Client: The target is an ASCH domain-containing protein from the Patescibacteria group: MRHKMKLGSVPFNKIASGTKVIESRLYDEKRQAISIGDEIIFCESDNLNNSFNTIVKDLLRHSSFLELFDSQDTSLFGSTSKDELLAEVRQFYSEEDEHKYGVVGIKVEKMI

The starting nanobody, numbered sequentially like the target, is: QVQLVESGGGLVQAGGSLRLSCAVSGRVSKHRPLGWFRQAPGKEREFVATIRWYGDITLYADSVKGRFTISRDTAKNMVFLQMNSLKIEDTALYYCAVQRDNDPYFNYRDKEDYYWGQGTQVTVSS

Predicted complex (target, then binder):
């Protein structure tokens, strides 16, 4: 199965270079369709022609972003600070949606 | 499964005002970005305005900046477009739009990122 997801330039480049291996999202209907071994095409949101393929290595389901970030080395999310990760997700997601859907860490590996 | 219903279009003289409304229902989070697009005869659908639930962050096309104001009622999952100082070139079919999924990153010009309403006609006469 192949899925398409967008990234801002900073996280896009981090996943492309391997300095970030886990992408964090709500476990919404779109993410619920993803299985380990599926492909994800990441597109740069400001330049849709810039893309690369990854394979899903793991799906780390938790009830909250805090629990997800506590479960893994912060560096795997491409950050040096758990507080910065939490502040970032609050810019994108409400606590209401976080409670409704839960969260997923999508561990990926870039395909050659 | 997602329904968008626009209202408030009509005929108005240049220099006048209209307020468009859109109700969003179905399997869609009330926290998704909402927006307005428009399509004049013989032209491609173009971006007008978008609003994110977080921080009242808004973005406008240059052609409407300063004249149009987007707003939302998150509890009711509604979006509004206050259109002031209307010009003849504002004549178009106006579409309400909601982002198709919960992706934190999107391209507001990518038409595939949205669910669309049927549109409401705005006609500006001299």
């Amino acid at each position: 199965m192949r899925h398409k997801m967008k990234l801002g330039s900073v996280p896009f480049n981090k996943i492309a270079s391997g300095t970030k291996v886990i992408e964090s999202r709500l476990y919404d209907e779109k993410r619920q369709a993803i299985s380990i071994g599926d492909e994800i095409i990441f597109c740069e949101s400001d330049n849709l022609n810039n893309s690369f393929n990854t394979i899903v290595k793991d799906l780390l389901r938790h009830s909250s972003f805090l629990e997800l970030f506590d479960s893994q080395d912060t560096s795997l999310f491409g950050s040096t600070s758990k507080d910065e990760l939490l502040a970032e997700v609050r810019q994108f997601y409400s606590e209401e949606d976080e409670h409704k859907y839960g969260v997923v860490g999508i561990k990926v590996e870039k395909m050659i | 499964q997602v329904q968008l219903v626009e209202s408030g279009g009509g005929l108005v003289q240049a220099g006048g005002s209209l307020r468009l409304s859109c109700a969003v229902s179905g399997r869609v989070s009330k926290h998704r970005p909402l927006g307005w697009f428009r399509q004049a005869p013989g032209k491609e659908r173009e971006f007008v305005a978008t609003i994110r639930w977080y921080g009242d962050i808004t973005l406008y096309a240059d052609s409407v900046k300063g004249r149009f104001t987007i707003s939302r009622d998150t509890a009711k999952n509604m979006v509004f477009l206050q259109m002031n100082s209307l010009k003849i070139e504002d004549t178009a079919l106006y579409y309400c739009a909601v982002q198709r999924d919960n992706d934190p990153y999107f391209n507001y010009r990518d038409k595939e990122d949205y669910y669309w309403g049927q549109g409401t006609q705005v006609t500006v006469s001299s």

Consultant: Every structure and outcome here comes from comparing computed models of the complex, not from measurement.

Client: Would a binder with H31Y, D103P and Y105F bind more weakly than the start, or more strongly?

Consultant: Far more weakly, the prediction says. The binder's Asp103 forms salt bridges with target Arg25, Lys30 and Arg31, which proline cannot do. Phenylalanine lacks the hydroxyl that Tyr105 offers target Glu88, and His31 originally contacts target Ser94 and Glu96. Losing the charge is a plausible cause, but the variant cannot be placed reliably.

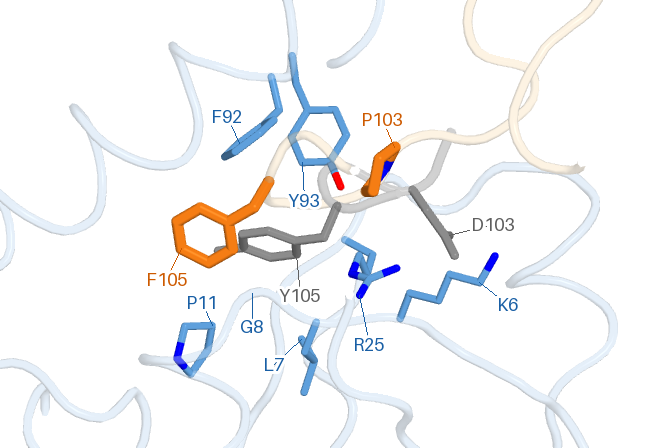
Y105F and D103P near target Lys6, Arg25 and Phe92, with old side chains gray, new ones orange and target residues blue. The close-ups each come from a single predicted structure, whose polar contacts are dashed; the description keeps to bonds found in a majority of the models.

Client: I'm thinking about H31F, Y105W and N107K. Worth it?

Consultant: Probably not; binding is predicted to fall. Phenylalanine cannot reproduce His31's hydrogen bond to target Ser94, tryptophan may crowd Tyr105's site, and lysine replaces an asparagine that bonds to the backbone of target Ser45. With no dependable pose, these remain inferences.

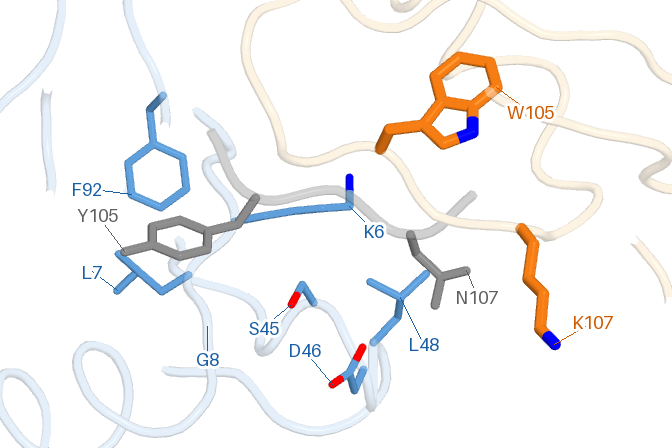
Y105W and N107K laid onto the earlier pose, near target Lys6, Ser45 and Leu48.

Client: How do S29K, Y54R and Y105S alter recognition of the target?

Consultant: Predicted recognition worsens sharply. The binder's Ser29 hydrogen-bonds to target Asp97, Tyr54 rests on target Gln91, and Tyr105 nestles among target Lys6, Leu7, Gly8, Pro11 and Phe92. Serine probably cannot fill that ring's space, though the new contacts are too uncertain to tell.

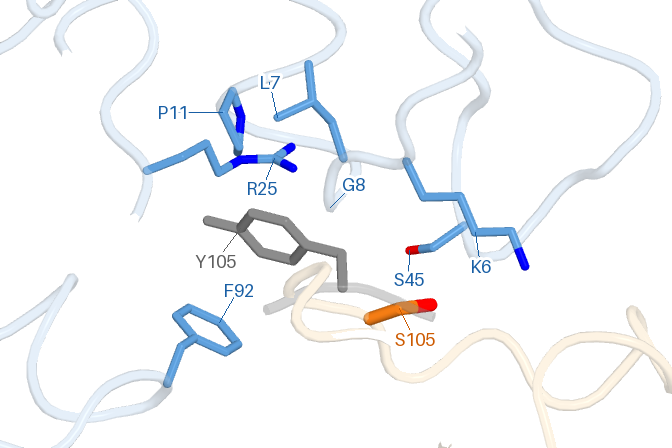
Y105S beside target Leu7, Gly8, Pro11 and Phe92.

Client: Claim: H31S with L34M makes a better binder. Agree or disagree?

Consultant: Disagree; it's modelled as about equal. The binder's Ser31 trades histidine's packing for hydrogen bonds to target Asp97 and the Ser94 backbone, perhaps an even exchange. Position 34 has no lasting contact either way. The starting design remains the incumbent.

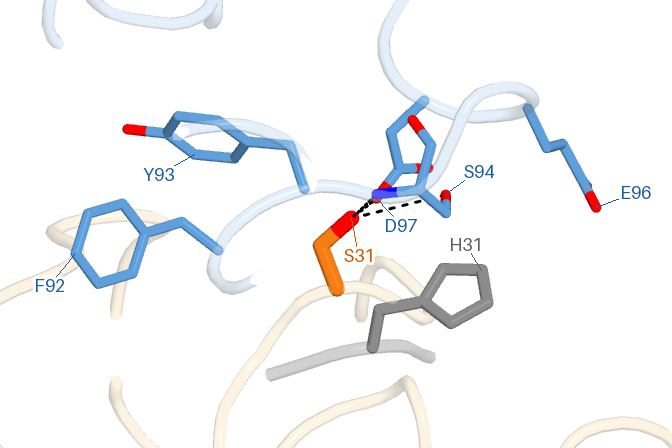
H31S beside target Ser94, Glu96 and Asp97.

Client: Assume S29K and P104L are introduced. Is binding predicted to drop?

Consultant: Yes, steeply. The binder's Pro104 fits against target Arg25, Phe92 and Tyr93, and leucine may spoil that fit or loosen CDR3. Lys29 could also bring positive charge near target Lys100. No trustworthy pose emerges to separate these explanations.

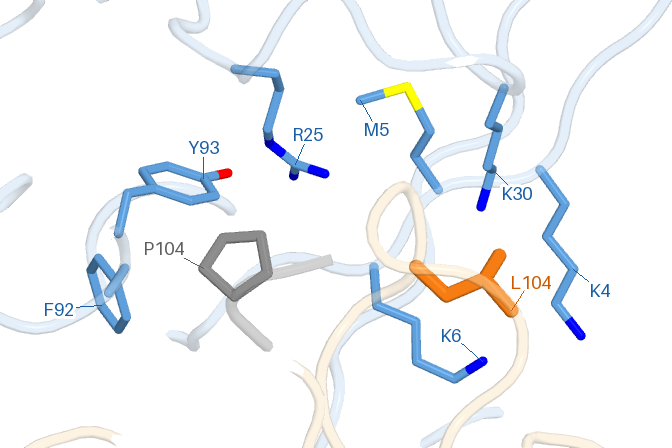
P104L laid onto the earlier pose, near target Arg25, Phe92 and Tyr93.

Client: Tell me what K30S, H31S and G55N do to affinity.

Consultant: They raise predicted affinity, giving a new incumbent. The binder's Lys30 only grazes target Glu96, whereas Ser30 hydrogen-bonds to both it and Ser94. Ser31 bonds to target Asp97 and the Ser94 backbone, while Asn55 brushes target Arg90 and Gln91. The binder's Arg52 gains contacts with target Gln91 and Phe92, although its Arg27 loses a salt bridge to target Glu29. Small hydroxyl side chains seem to suit this polar patch, but no substitution earns the credit alone.

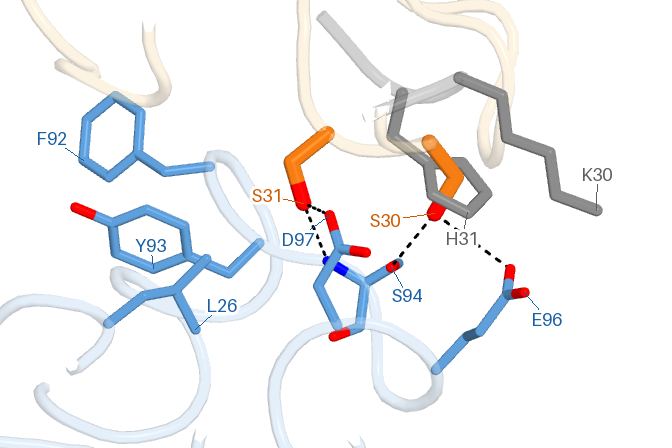
H31S and K30S beside target Ser94, Glu96 and Asp97.

Client: Would adding S29D and Y54F make binding weaker or stronger?

Consultant: Stronger, by prediction, so both carry forward. The binder's Ser29 now only skims target Asp97 and Tyr101. Asp29 packs against both, hydrogen-bonds to that tyrosine and forms a salt bridge with target Lys100, which may outweigh repulsion from Asp97. Phe54 gives up tyrosine's hydrogen bonds to the target backbone but still lies against target Phe92, Tyr93 and Ser94, suggesting the hydroxyl is dispensable.

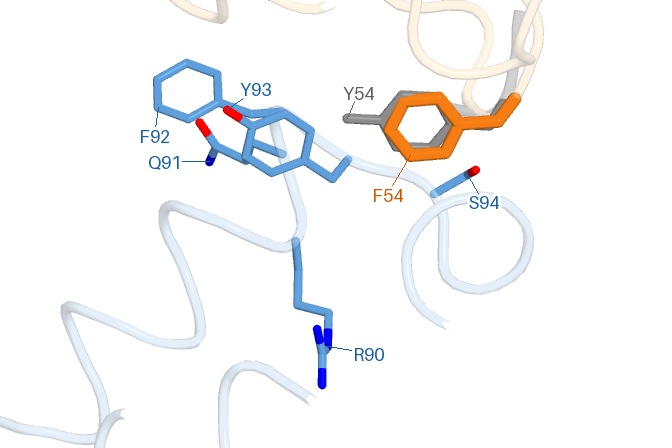
Y54F beside target Phe92, Tyr93 and Ser94.

Client: Are W53L and K111L worth making?

Consultant: Probably, yes. A gain in binding is predicted, and both join the incumbent. Neither binder position holds a steady contact before or after, so the contacts don't explain this gain.

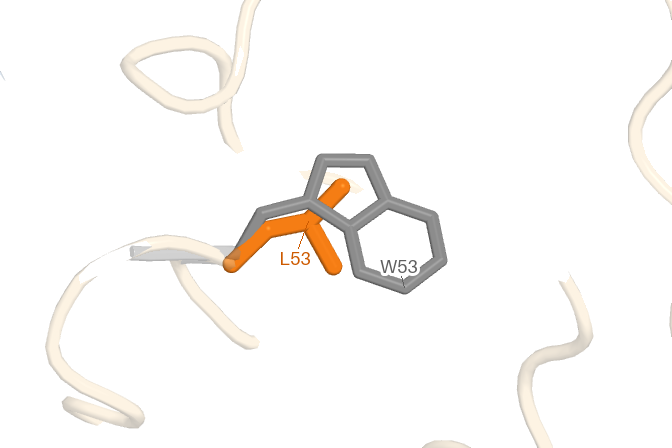
W53L, with no target residue close enough to draw.

Client: What happens to recognition with D29L, F54L and D110T?

Consultant: It's predicted to become far worse. The binder's Leu29 keeps its packing but loses the salt bridge to target Lys100 and the hydrogen bond to target Tyr101. Thr110 still touches target Leu48 but forfeits the salt bridge to target Lys6. Leu54 exchanges target Tyr93 for Gln91. Removing the acids that pair with target lysines probably contributes.

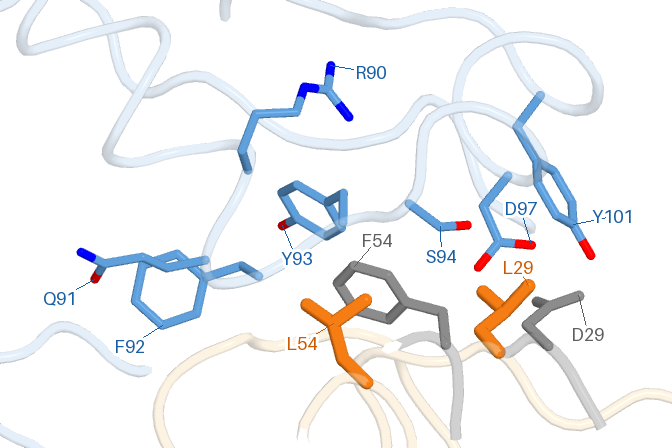
F54L and D29L near target Phe92, Tyr93, Asp97 and Tyr101.

Client: Claim: N102Y with Y105W beats the incumbent. Agree?

Consultant: Disagree; computed binding is much worse. The binder's Asn102 rests on target Leu26 and hydrogen-bonds to Asp28, whereas Tyr102 engages target Arg31, Phe92 and Tyr93. Trp105 occupies roughly the tyrosine's site but loses contact with target Lys6 and the hydrogen bond to Glu88. Added aromatic bulk apparently fails to replace those well-placed polar groups.

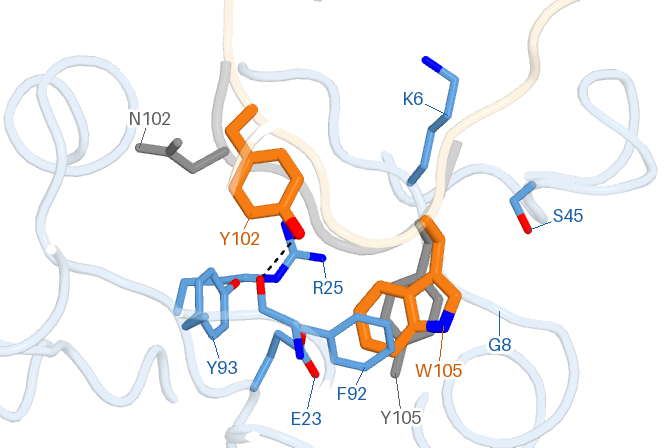
Y105W and N102Y near target Lys6, Phe92 and Tyr93.

Client: Suppose Y108P and Y114F go in. Is binding predicted to drop?

Consultant: No, it's predicted to stay level. These CDR3 positions have no persistent target contact with either side chain, and the incumbent stays.

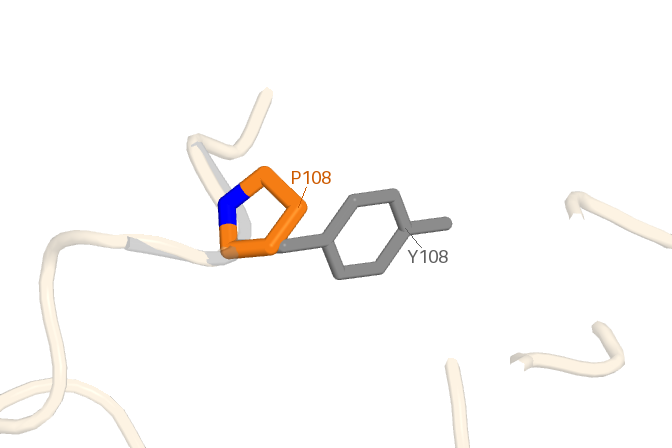
Y108P, with no target residue within drawing range.

Client: Tell me how D56G and R100K affect affinity.

Consultant: They leave expected affinity about unchanged. Binder position 56 loses a charge and position 100 keeps one, but neither engages the target steadily before or after. Neither substitution is kept.

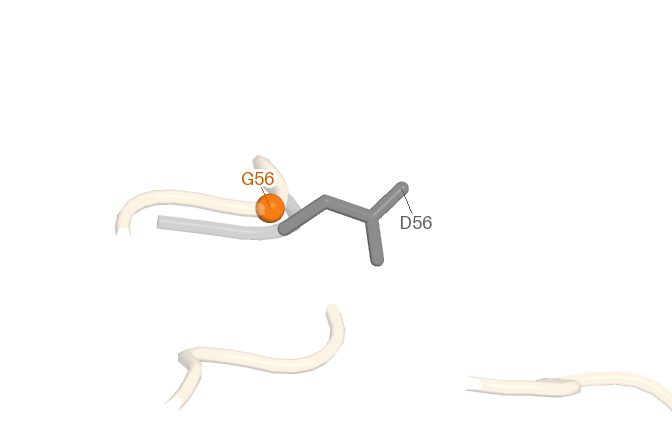
D56G, with no target residue near enough to show.

Client: Would the S30Y and N107D variant bind more weakly than the incumbent, or more strongly?

Consultant: More weakly, according to the prediction. The binder's Tyr30 keeps a backbone hydrogen bond to target Asp97 but loses serine's bonds to target Ser94 and Glu96. Asp107 stays against target Leu48 yet loses the bond to the Ser45 backbone, plausibly because aspartate lacks asparagine's hydrogen-bond donor.

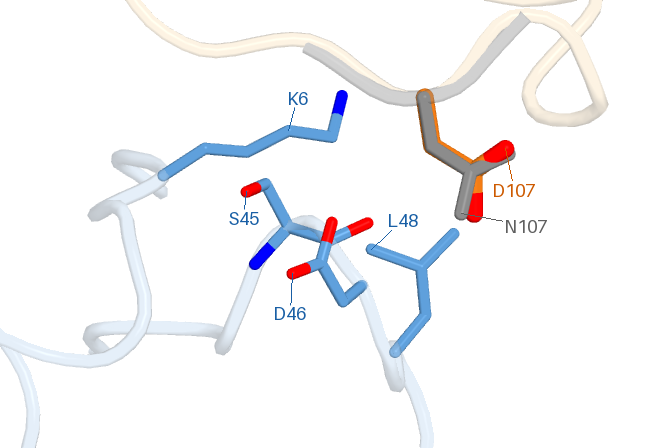
N107D beside target Ser45, Asp46 and Leu48.

Client: I'm considering D29N, S30E and I57L for this round. Worth it?

Consultant: Probably not; predicted binding falls. The binder's neutral Asn29 loses its links to target Lys100 and Tyr101. Glu30 still bonds to target Ser94 but puts negative charge beside target Glu96, and Leu57 loses a faint contact with target Gln91. Poorer charge matching is a reasonable reading.

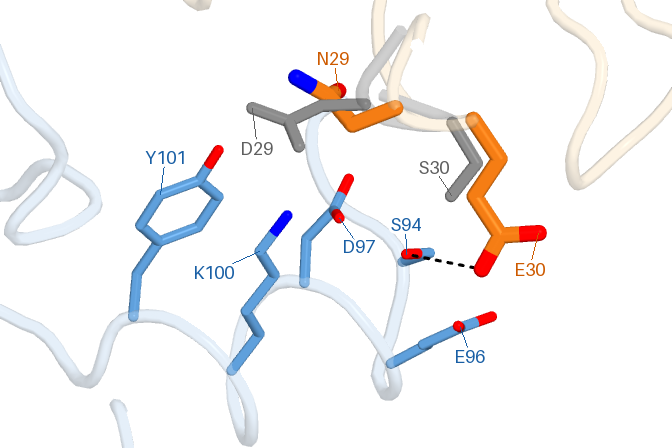
S30E and D29N near target Glu96, Asp97, Lys100 and Tyr101.

Client: How do Q99L, R100K and Y114F change recognition?

Consultant: Modelled recognition is essentially unchanged. None of these binder positions makes a stable target contact, old or new. The binder's Arg27 no longer sits near the like-charged target Lys100, without evident benefit, so the incumbent stands.

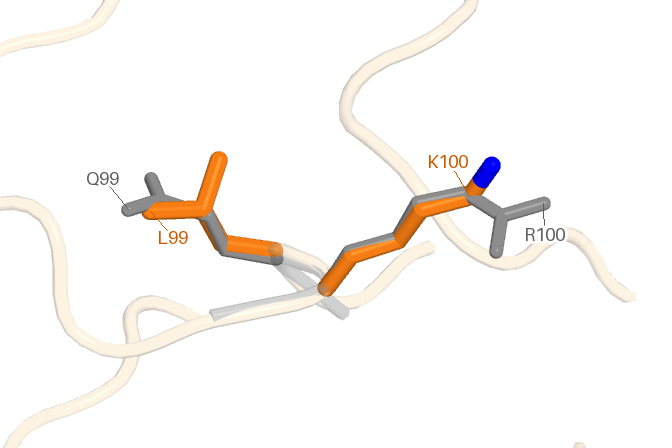
Q99L and R100K, with no target residue close enough to appear.

Client: Claim: S30H with P104W improves the binder. Agree or disagree?

Consultant: Disagree; it's predicted to bind far worse. The binder's His30 keeps a hydrogen bond to target Glu96 but loses those to Ser94 and Asp97. Trp104 leaves target Arg25 and reaches target Ser24, Glu88 and Val89. Meanwhile, binder Asp103, Tyr105 and Asn107 lose their respective bonds to target Lys30, Glu88 and Ser45, suggesting that the large ring displaces CDR3.

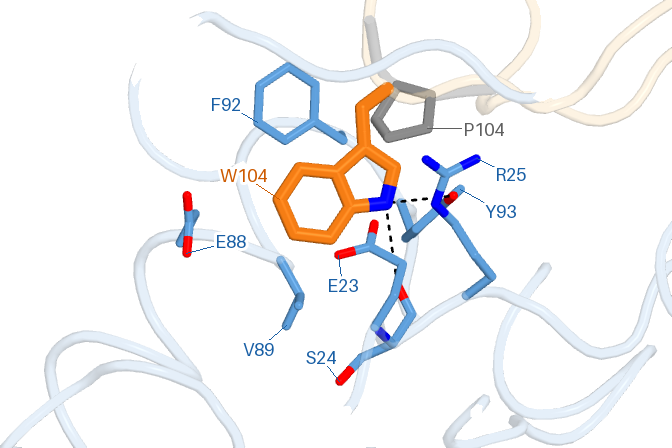
P104W among target Ser24, Arg25, Glu88, Val89 and Phe92.

Client: Which design is best overall?

Consultant: The one carrying S29D, K30S, H31S, W53L, Y54F, G55N and K111L, which has a confidently modelled interface and is predicted to bind far better than the start: QVQLVESGGGLVQAGGSLRLSCAVSGRVDSSRPLGWFRQAPGKEREFVATIRLFNDITLYADSVKGRFTISRDTAKNMVFLQMNSLKIEDTALYYCAVQRDNDPYFNYRDLEDYYWGQGTQVTVSS

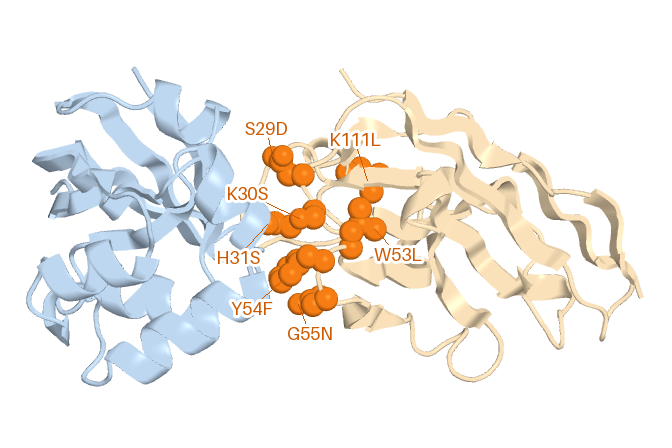
The final complex, with the target pale blue, the binder pale orange and side chains that differ from the start as orange spheres.

Client: So what does this target want from a binder?

Consultant: In CDR3, the predictions favor acids facing the target's basic residues: Asp101 toward Lys30, Asp103 toward Arg25, Lys30 and Arg31, and Asp110 and Asp113 toward Lys6. They also favor compact Pro104 against target Phe92 and Tyr93, Tyr105 with its hydroxyl reaching target Glu88, and hydrogen-bonding asparagines at 102 and 107.

In CDR1, they favor Asp29 opposite target Lys100, and small serines at 30 and 31 for target Ser94, Glu96 and Asp97. In CDR2, they favor an aromatic ring at 54.

Because the substitutions come in groups, these preferences are inferences. They point away from removing the interface acids, placing an acid beside target Glu96, or putting bulkier side chains at binder positions 30, 102, 104 and 105.